Biochemist: The target is the sulfur relay protein DsrC from a Gammaproteobacteria bacterium.

Target sequence: MIMLNINVSTTTTAHRCYQLLDAEGFLIDPYDWSPAFTEARAAERQLELTEKHWQLISLIRHKYLILGAIPPMRSVCKAIGFEKHELKEQFGSCLDIWRLAGLPYPGEEAKTYMS

Starting minibinder: SLEEEARELVEELLAELLRRAAEKKLSASDVDFITRMMRAIPEIFKDPGRAMREARSAMELYIRQFGLN

A model of the two together, with the target as the first chain:
């Protein structure tokens, strides 16, 4: 666990989100998530959240939290309507999408697959 | 039609979610999120039967996520 040493007097929501992350930037308890979490993480990347982004985040959260499965991330993104180049440009990797969605460390094997 | 039934189900489930959200005084941002995502389900899942199943599962998720028990 990395202790976040943040001296931020004006961004309370962002500060609280960092305190809830593990050392690799995953949200420890996924039920601490709210839309504000994703907005704060997107703002750090200067990513504008569109309806497609919200649909993607909601879908992967649903599959993980209700169905107990790590979804095939690239297939899900494609089904929502993201092109491969959009994913790389906007997020970098599937693992970054997982962080943005406020989901916990996915395990070593899944982390490697998502990278 | 089944497509109309799926949209009607979504609106019924959403109405109950919003009633609970008001009781729990969820933020406007959280209410907007729930509304938009529930209404997107029939657009995401083109098969009406699947859309109905997904809508019920999504209601379950949002009840848990936002403490709407």
């Amino acid at each position: 666990m990395i202790m976040l040493n943040i001296n931020v007097s004006t961004t309370t929501t962002a500060h609280r989100c960092y305190q809830l992350l593990d050392a690799e930037g995953f949200l420890i308890d996924p039920y601490d998530w709210s839309p504000a979490f994703t907005e704060a993480r997107a703002a750090e990347r200067q990513l504008e959240l569109t309806e497609k982004h919200w649909q993607l985040i909601s879908l992967i959260r649903h599959k993980y939290l209700i169905l107990g499965a790590i979804p095939p991330m690239r297939s899900v993104c494609k089904a929502i309507g993201f092109e491969k180049h959009e994913l790389k440009e906007q997020f970098g990797s599937c693992l970054d999408i997982w962080r943005l969605a406020g989901l916990p460390y996915p395990g070593e094997e899944a982390k490697t697959y998502m990278s | 039609s089944l497509e109309e039934e799926a949209r009607e189900l979504v609106e019924e489930l959403l109405a109950e979610l919003l009633r609970r959200a008001a009781e729990k005084k969820l933020s406007a941002s959280d209410v907007d999120f729930i509304t938009r995502m529930m209404r997107a389900i029939p657009e995401i899942f083109k098969d009406p039967g699947r859309a109905m199943r997904e809508a019920r599962s999504a209601m379950e998720l949002y009840i848990r996520q936002f403490g709407l028990n």

All structures and outcomes here are computed predictions, not experimental measurements.

The first candidate is E54R, where the binder's E54, on helix 3, only grazes target H62. Is the variant predicted to be less sticky toward the target?

Structural biologist: Yes, far less sticky in the prediction, with no reliable bound pose. Reversing the charge near the target's H62 and K63 may be unfavorable.

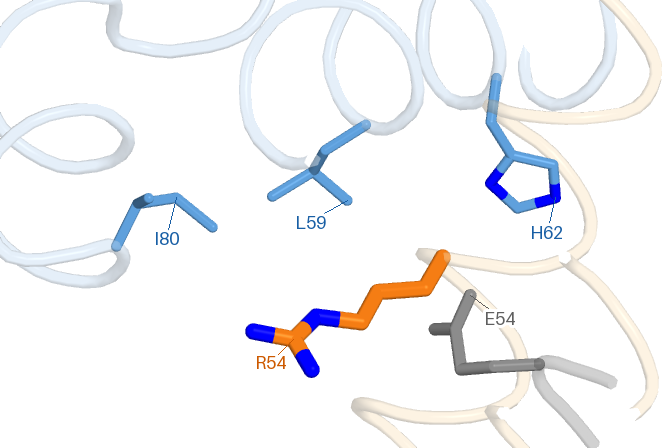
E54R is overlaid on the earlier pose, with the old side chain gray, the new one orange and target L59, H62 and I80 blue. Only one of the repeated predictions is pictured each time, with dashes for its possible hydrogen bonds; the discussion ignores those that don't recur across predictions.

Biochemist: Binder Y62, also on helix 3, hydrogen-bonds to target S58. Would Y62W strengthen the modelled grip?

Structural biologist: No, the modelled grip weakens greatly, and the binder's placement becomes uncertain. Tryptophan is bulkier and lacks the hydroxyl, so it probably cannot reproduce that bond.

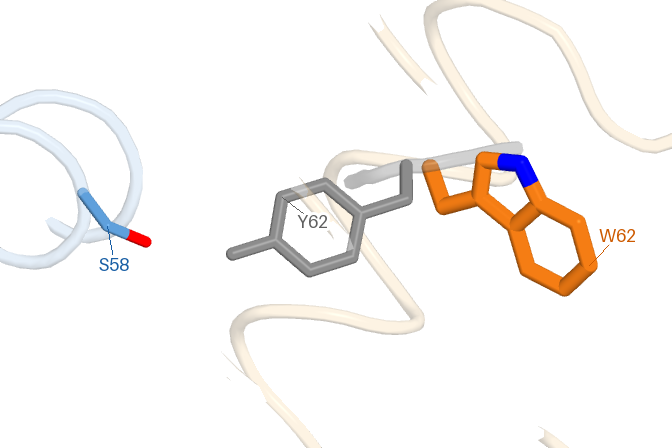
Y62W is overlaid on the earlier pose beside target S58.

Biochemist: Binder S57 rests against target H62, which E54 brushes. If the binder carried E54W/S57P, would predicted binding get stronger?

Structural biologist: No, it would be expected to weaken sharply, and no convincing complex forms. Proline may distort helix 3, though its effect cannot be separated from the tryptophan's.

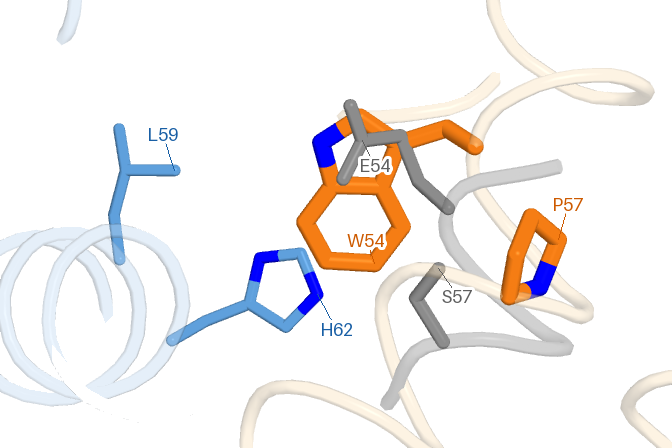
E54W/S57P is overlaid on the earlier pose near target L59 and H62.

Biochemist: Binder F33, on helix 2, nestles against target W33, P35 and W54, while R64, on helix 3, skims target Y31. Does F33I/R64D weaken computed binding?

Structural biologist: Yes, computed binding drops steeply, leaving no dependable pose. Losing the aromatic ring could be responsible, as could the charge reversal.

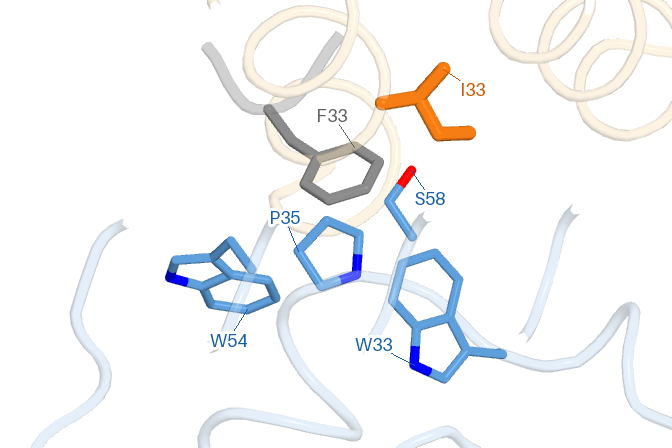
F33I is overlaid on the earlier pose among target W33, P35, W54 and S58.

Biochemist: Binder A40, on helix 2, touches target Q55, and R50, on helix 3, lies near the target's similarly charged K63. With A40I/R50S, is the binder expected to be less sticky?

Structural biologist: Yes, it is predicted to be much less sticky and cannot be placed reliably. Isoleucine may crowd Q55 and outweigh any relief from repulsion, but neither substitution appears alone.

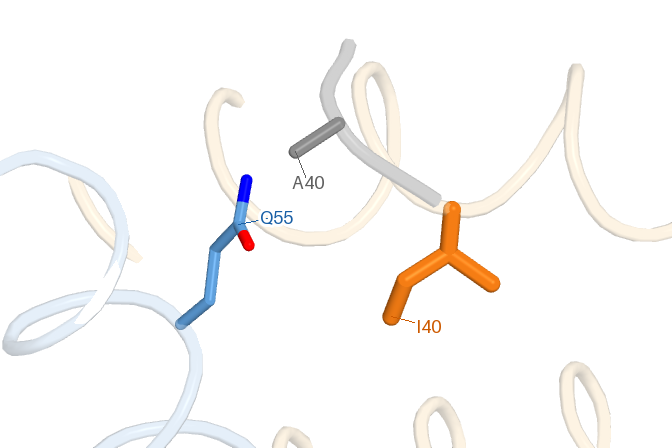
A40I is overlaid on the earlier pose beside target Q55.

Biochemist: Back at binder Y62 and its hydrogen bond to target S58, would Y62L strengthen the predicted grip?

Structural biologist: No, the predicted grip is far weaker, without a clear binding arrangement. Since leucine and tryptophan both fare badly, tyrosine's reach and hydroxyl probably matter more than hydrophobicity alone.

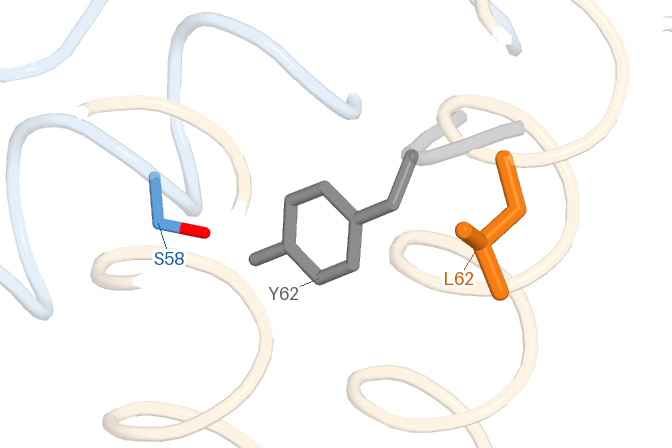
Y62L is overlaid on the earlier pose beside target S58.

Biochemist: Binder M37, on helix 2, lies against target W54 and S58. With M37Q, would modelled binding get stronger?

Structural biologist: Yes, modelled binding gets much stronger, making this the best design so far. Q37 keeps that packing and adds a hydrogen bond to target E51, so an amide seems to suit this partly polar spot. Elsewhere, binder I44 now meets target I80, binder F45 meets target L59, and binder E54 hydrogen-bonds to target H62.

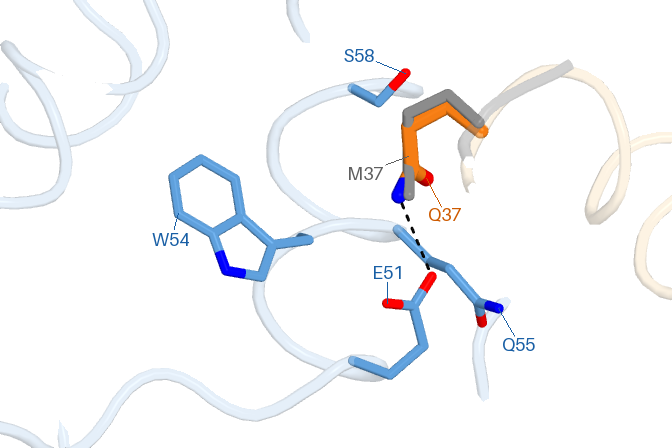
M37Q is shown with target E51, W54, Q55 and S58.

Biochemist: With M37Q carried forward, binder F33 contacts target W33, P35, W54 and S58, and binder S57 hydrogen-bonds to target H62. Does F33L/S57H weaken predicted binding?

Structural biologist: Yes, the predicted loss is large. The binder sits differently: L33 has no lasting contact, while H57 bonds to the backbone of target W33 and leans on target S34. Either substitution could have dislodged the earlier arrangement.

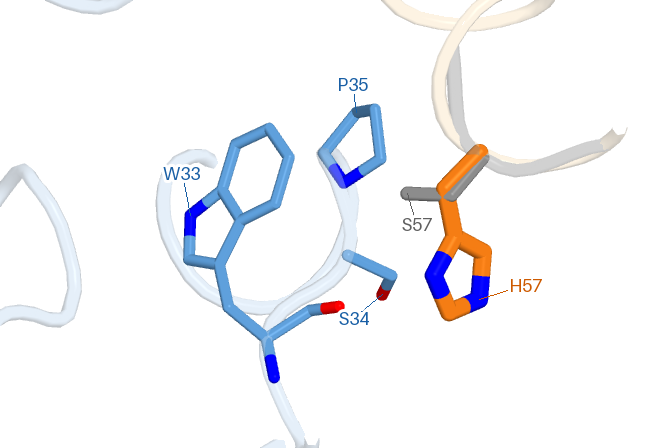
S57H is shown near target W33, S34 and P35, with the old binder overlaid on the new pose.

Biochemist: Binder D30, on helix 2, hardly reaches target S34 and P35. With D30I, does the binder become less sticky in the prediction?

Structural biologist: Yes, it is predicted to be far less sticky. I30 only grazes P35. Some contacts appear elsewhere, including a salt bridge from binder R36 to target E51, but binder F33 and Y62 lose their contacts with target S58, and binder S57 its bond to target H62. Those losses may matter; the local contacts do not explain the drop.

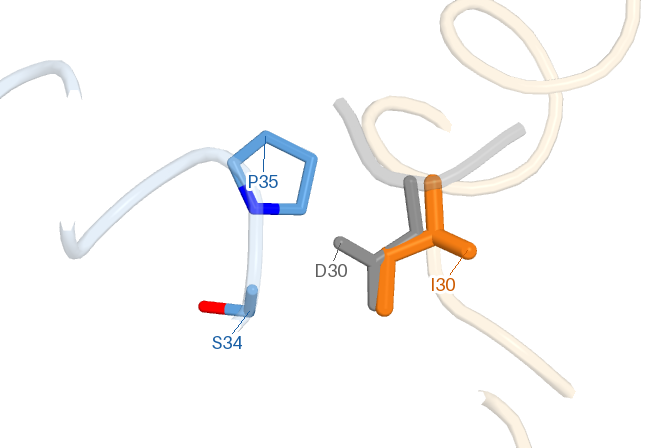
D30I is shown beside target S34 and P35.

Biochemist: Would F33Y, at the binder ring that lies against target W33, P35, W54 and S58, strengthen the computed grip?

Structural biologist: Yes, computed binding strengthens, and F33Y joins M37Q in the best design so far. Y33 keeps the packing and hydrogen-bonds to target S58, while binder R36 regains its salt bridge with target E51. Tyrosine probably preserves the aromatic fit while offering a polar group.

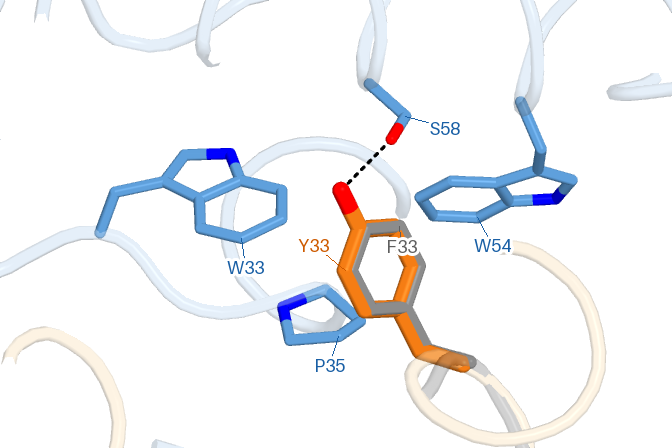
F33Y is shown among target W33, P35, W54 and S58.

Biochemist: Binder L61, on helix 3, sits against target Y31, H62 and L65. If the binder carried L61E, would predicted binding get stronger?

Structural biologist: No, it would be expected to weaken greatly, with no trustworthy pose. In this setting, a charge probably compensates poorly for leucine's hydrophobic packing.

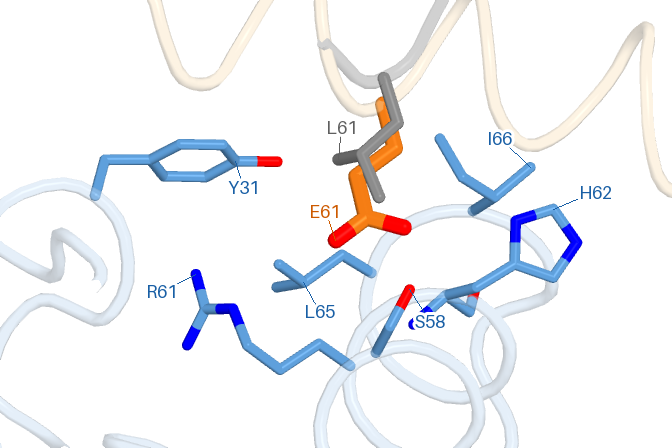
L61E is shown with target Y31, R61, H62, L65 and I66.

Biochemist: Binder R64 rests on target Y31, which L61 also touches. Does L61E/R64F weaken modelled binding?

Structural biologist: Yes, modelled binding falls far below the best design so far, and the pose is unresolved. Phenylalanine at 64 apparently cannot offset the glutamate.

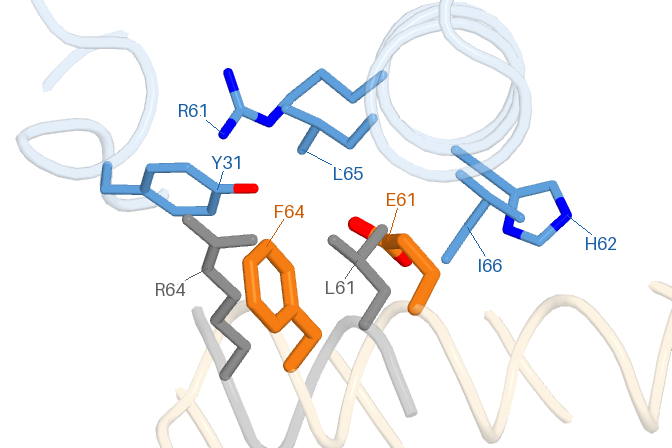
L61E/R64F is shown with target Y31, R61, H62, L65 and I66.

Biochemist: Binder A58, on helix 3, hydrogen-bonds through its backbone to target H62, another of L61's partners. With A58F/L61E, is the binder predicted to be less sticky?

Structural biologist: No, it is predicted to be stickier, and both substitutions enter the best design so far. F58 presses against target H62, while E61 hydrogen-bonds to that histidine and packs against it and L65. Binder Q65 gains a bond to the backbone of target Y31, though Y33 loses its bond to target S58. Since L61E alone fares badly, A58F makes the difference, perhaps by holding the histidine where glutamate can reach it. How A58F would fare alone is unknown.

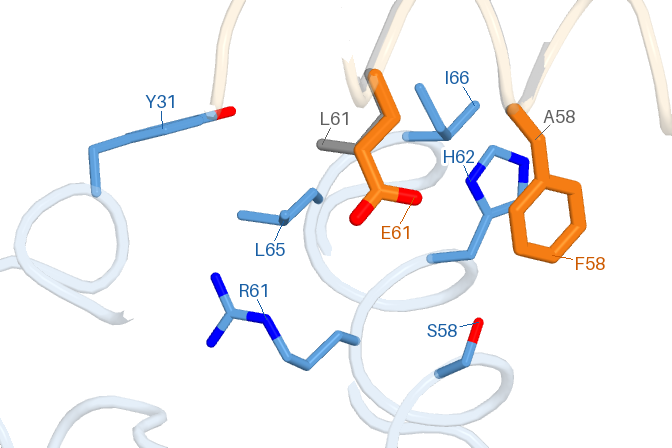
A58F/L61E is shown with target Y31, R61, H62, L65 and I66.

Biochemist: In this design, binder R64 still lies against target Y31. Would R64S strengthen the predicted grip?

Structural biologist: No, the predicted grip weakens severely, and no credible pose emerges. Serine is probably too short to cover the tyrosine ring as arginine does.

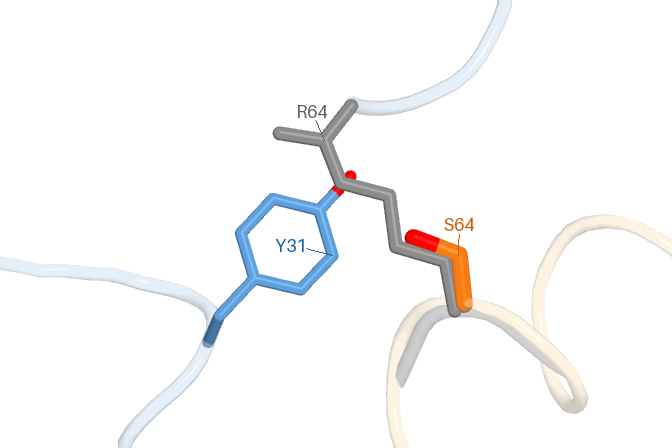
R64S is overlaid on the earlier pose beside target Y31.

Biochemist: Binder S57 hydrogen-bonds to target H62. With S57E, would computed binding get stronger?

Structural biologist: No, computed binding is much weaker, and the binder has no settled position. Glutamate may be too long for that bond and may repel the binder's own E61, a helical turn away.

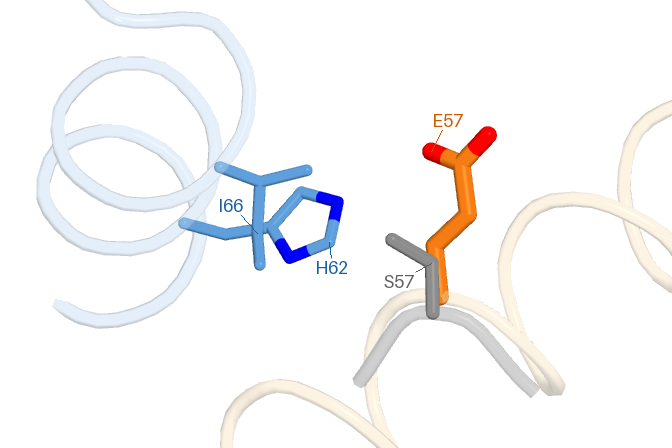
S57E is shown beside target H62 and I66.

Biochemist: Binder Y33 covers target W33, P35, W54 and S58, and binder F58 touches target H62. Does Y33Q/F58W weaken predicted binding?

Structural biologist: Yes, predicted binding falls sharply, with no reliable complex. Glutamine gives up aromatic packing and tryptophan may crowd the histidine; either could be the cause.

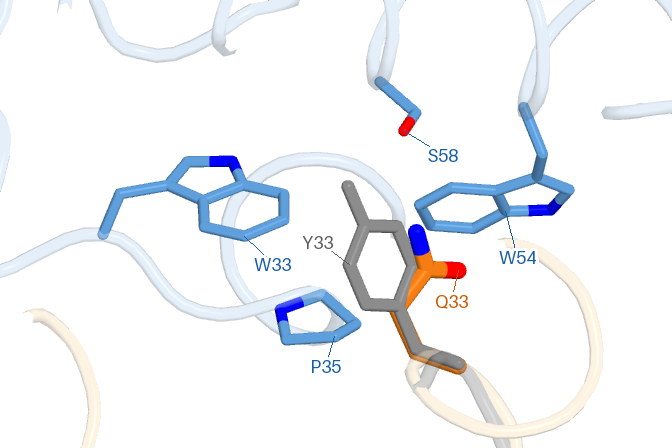
Y33Q is overlaid on the earlier pose among target W33, P35, W54 and S58.

Biochemist: Binder F45, in a loop, contacts target L59. With F45Y, is the binder expected to be less sticky?

Structural biologist: No, it is predicted to be about equally sticky, so F45 stays. Y45 only brushes target L59 and K63, and binder I44 loses contact with target Q55. This loop position seems to tolerate a hydroxyl without benefiting from it.

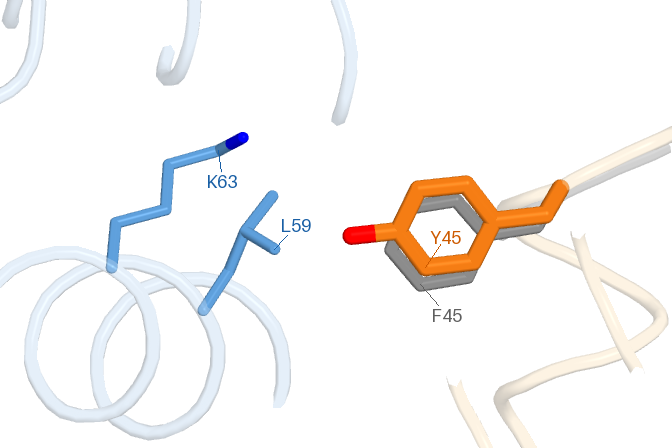
F45Y is shown beside target L59 and K63.

Biochemist: Which design comes out best overall?

Structural biologist: The one carrying F33Y/M37Q/A58F/L61E, which has a confidently modelled interface and far better predicted binding than the start.

Final sequence: SLEEEARELVEELLAELLRRAAEKKLSASDVDYITRQMRAIPEIFKDPGRAMREARSFMEEYIRQFGLN

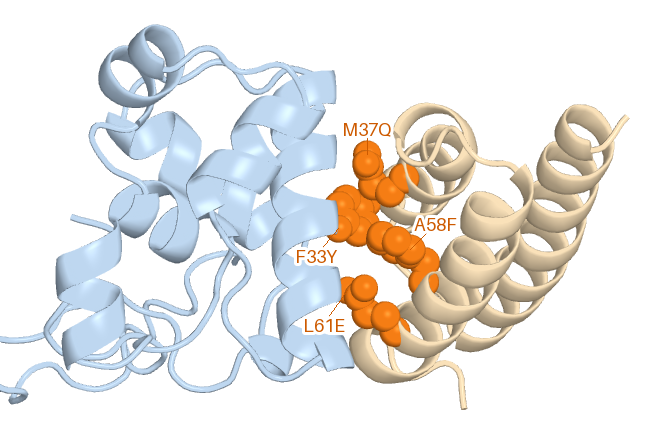
The final complex shows the target in pale blue, the binder in pale orange and the side chains of F33Y/M37Q/A58F/L61E as orange spheres.

Biochemist: What does this target want from a binder?

Structural biologist: On binder helix 2, the predictions favor an aromatic ring at 33, preferably tyrosine, against target W33, P35 and W54, and glutamine at 37, which combines packing with a bond to target E51. Binder A40, I44 and the loop's F45 extend the contact across target Q55, I80 and L59.

On helix 3, they favor surrounding target H62 with a small hydrogen-bonding serine at 57, phenylalanine at 58 and, only alongside that phenylalanine, glutamate at 61. They also favor tyrosine at 62 to reach target S58, and a long arginine at 64 against target Y31. Binder Q65 bonds to target R61 and the backbone of target Y31 and W33, though no candidate varies it.

The predictions argue against arginine at binder position 54, glutamate at 57, leucine or tryptophan at 62, serine at 64 and isoleucine at 30. Removing the ring at 33 also looks risky, although that evidence comes only from paired substitutions. Overall, they favor adding polar partners while keeping the existing packing.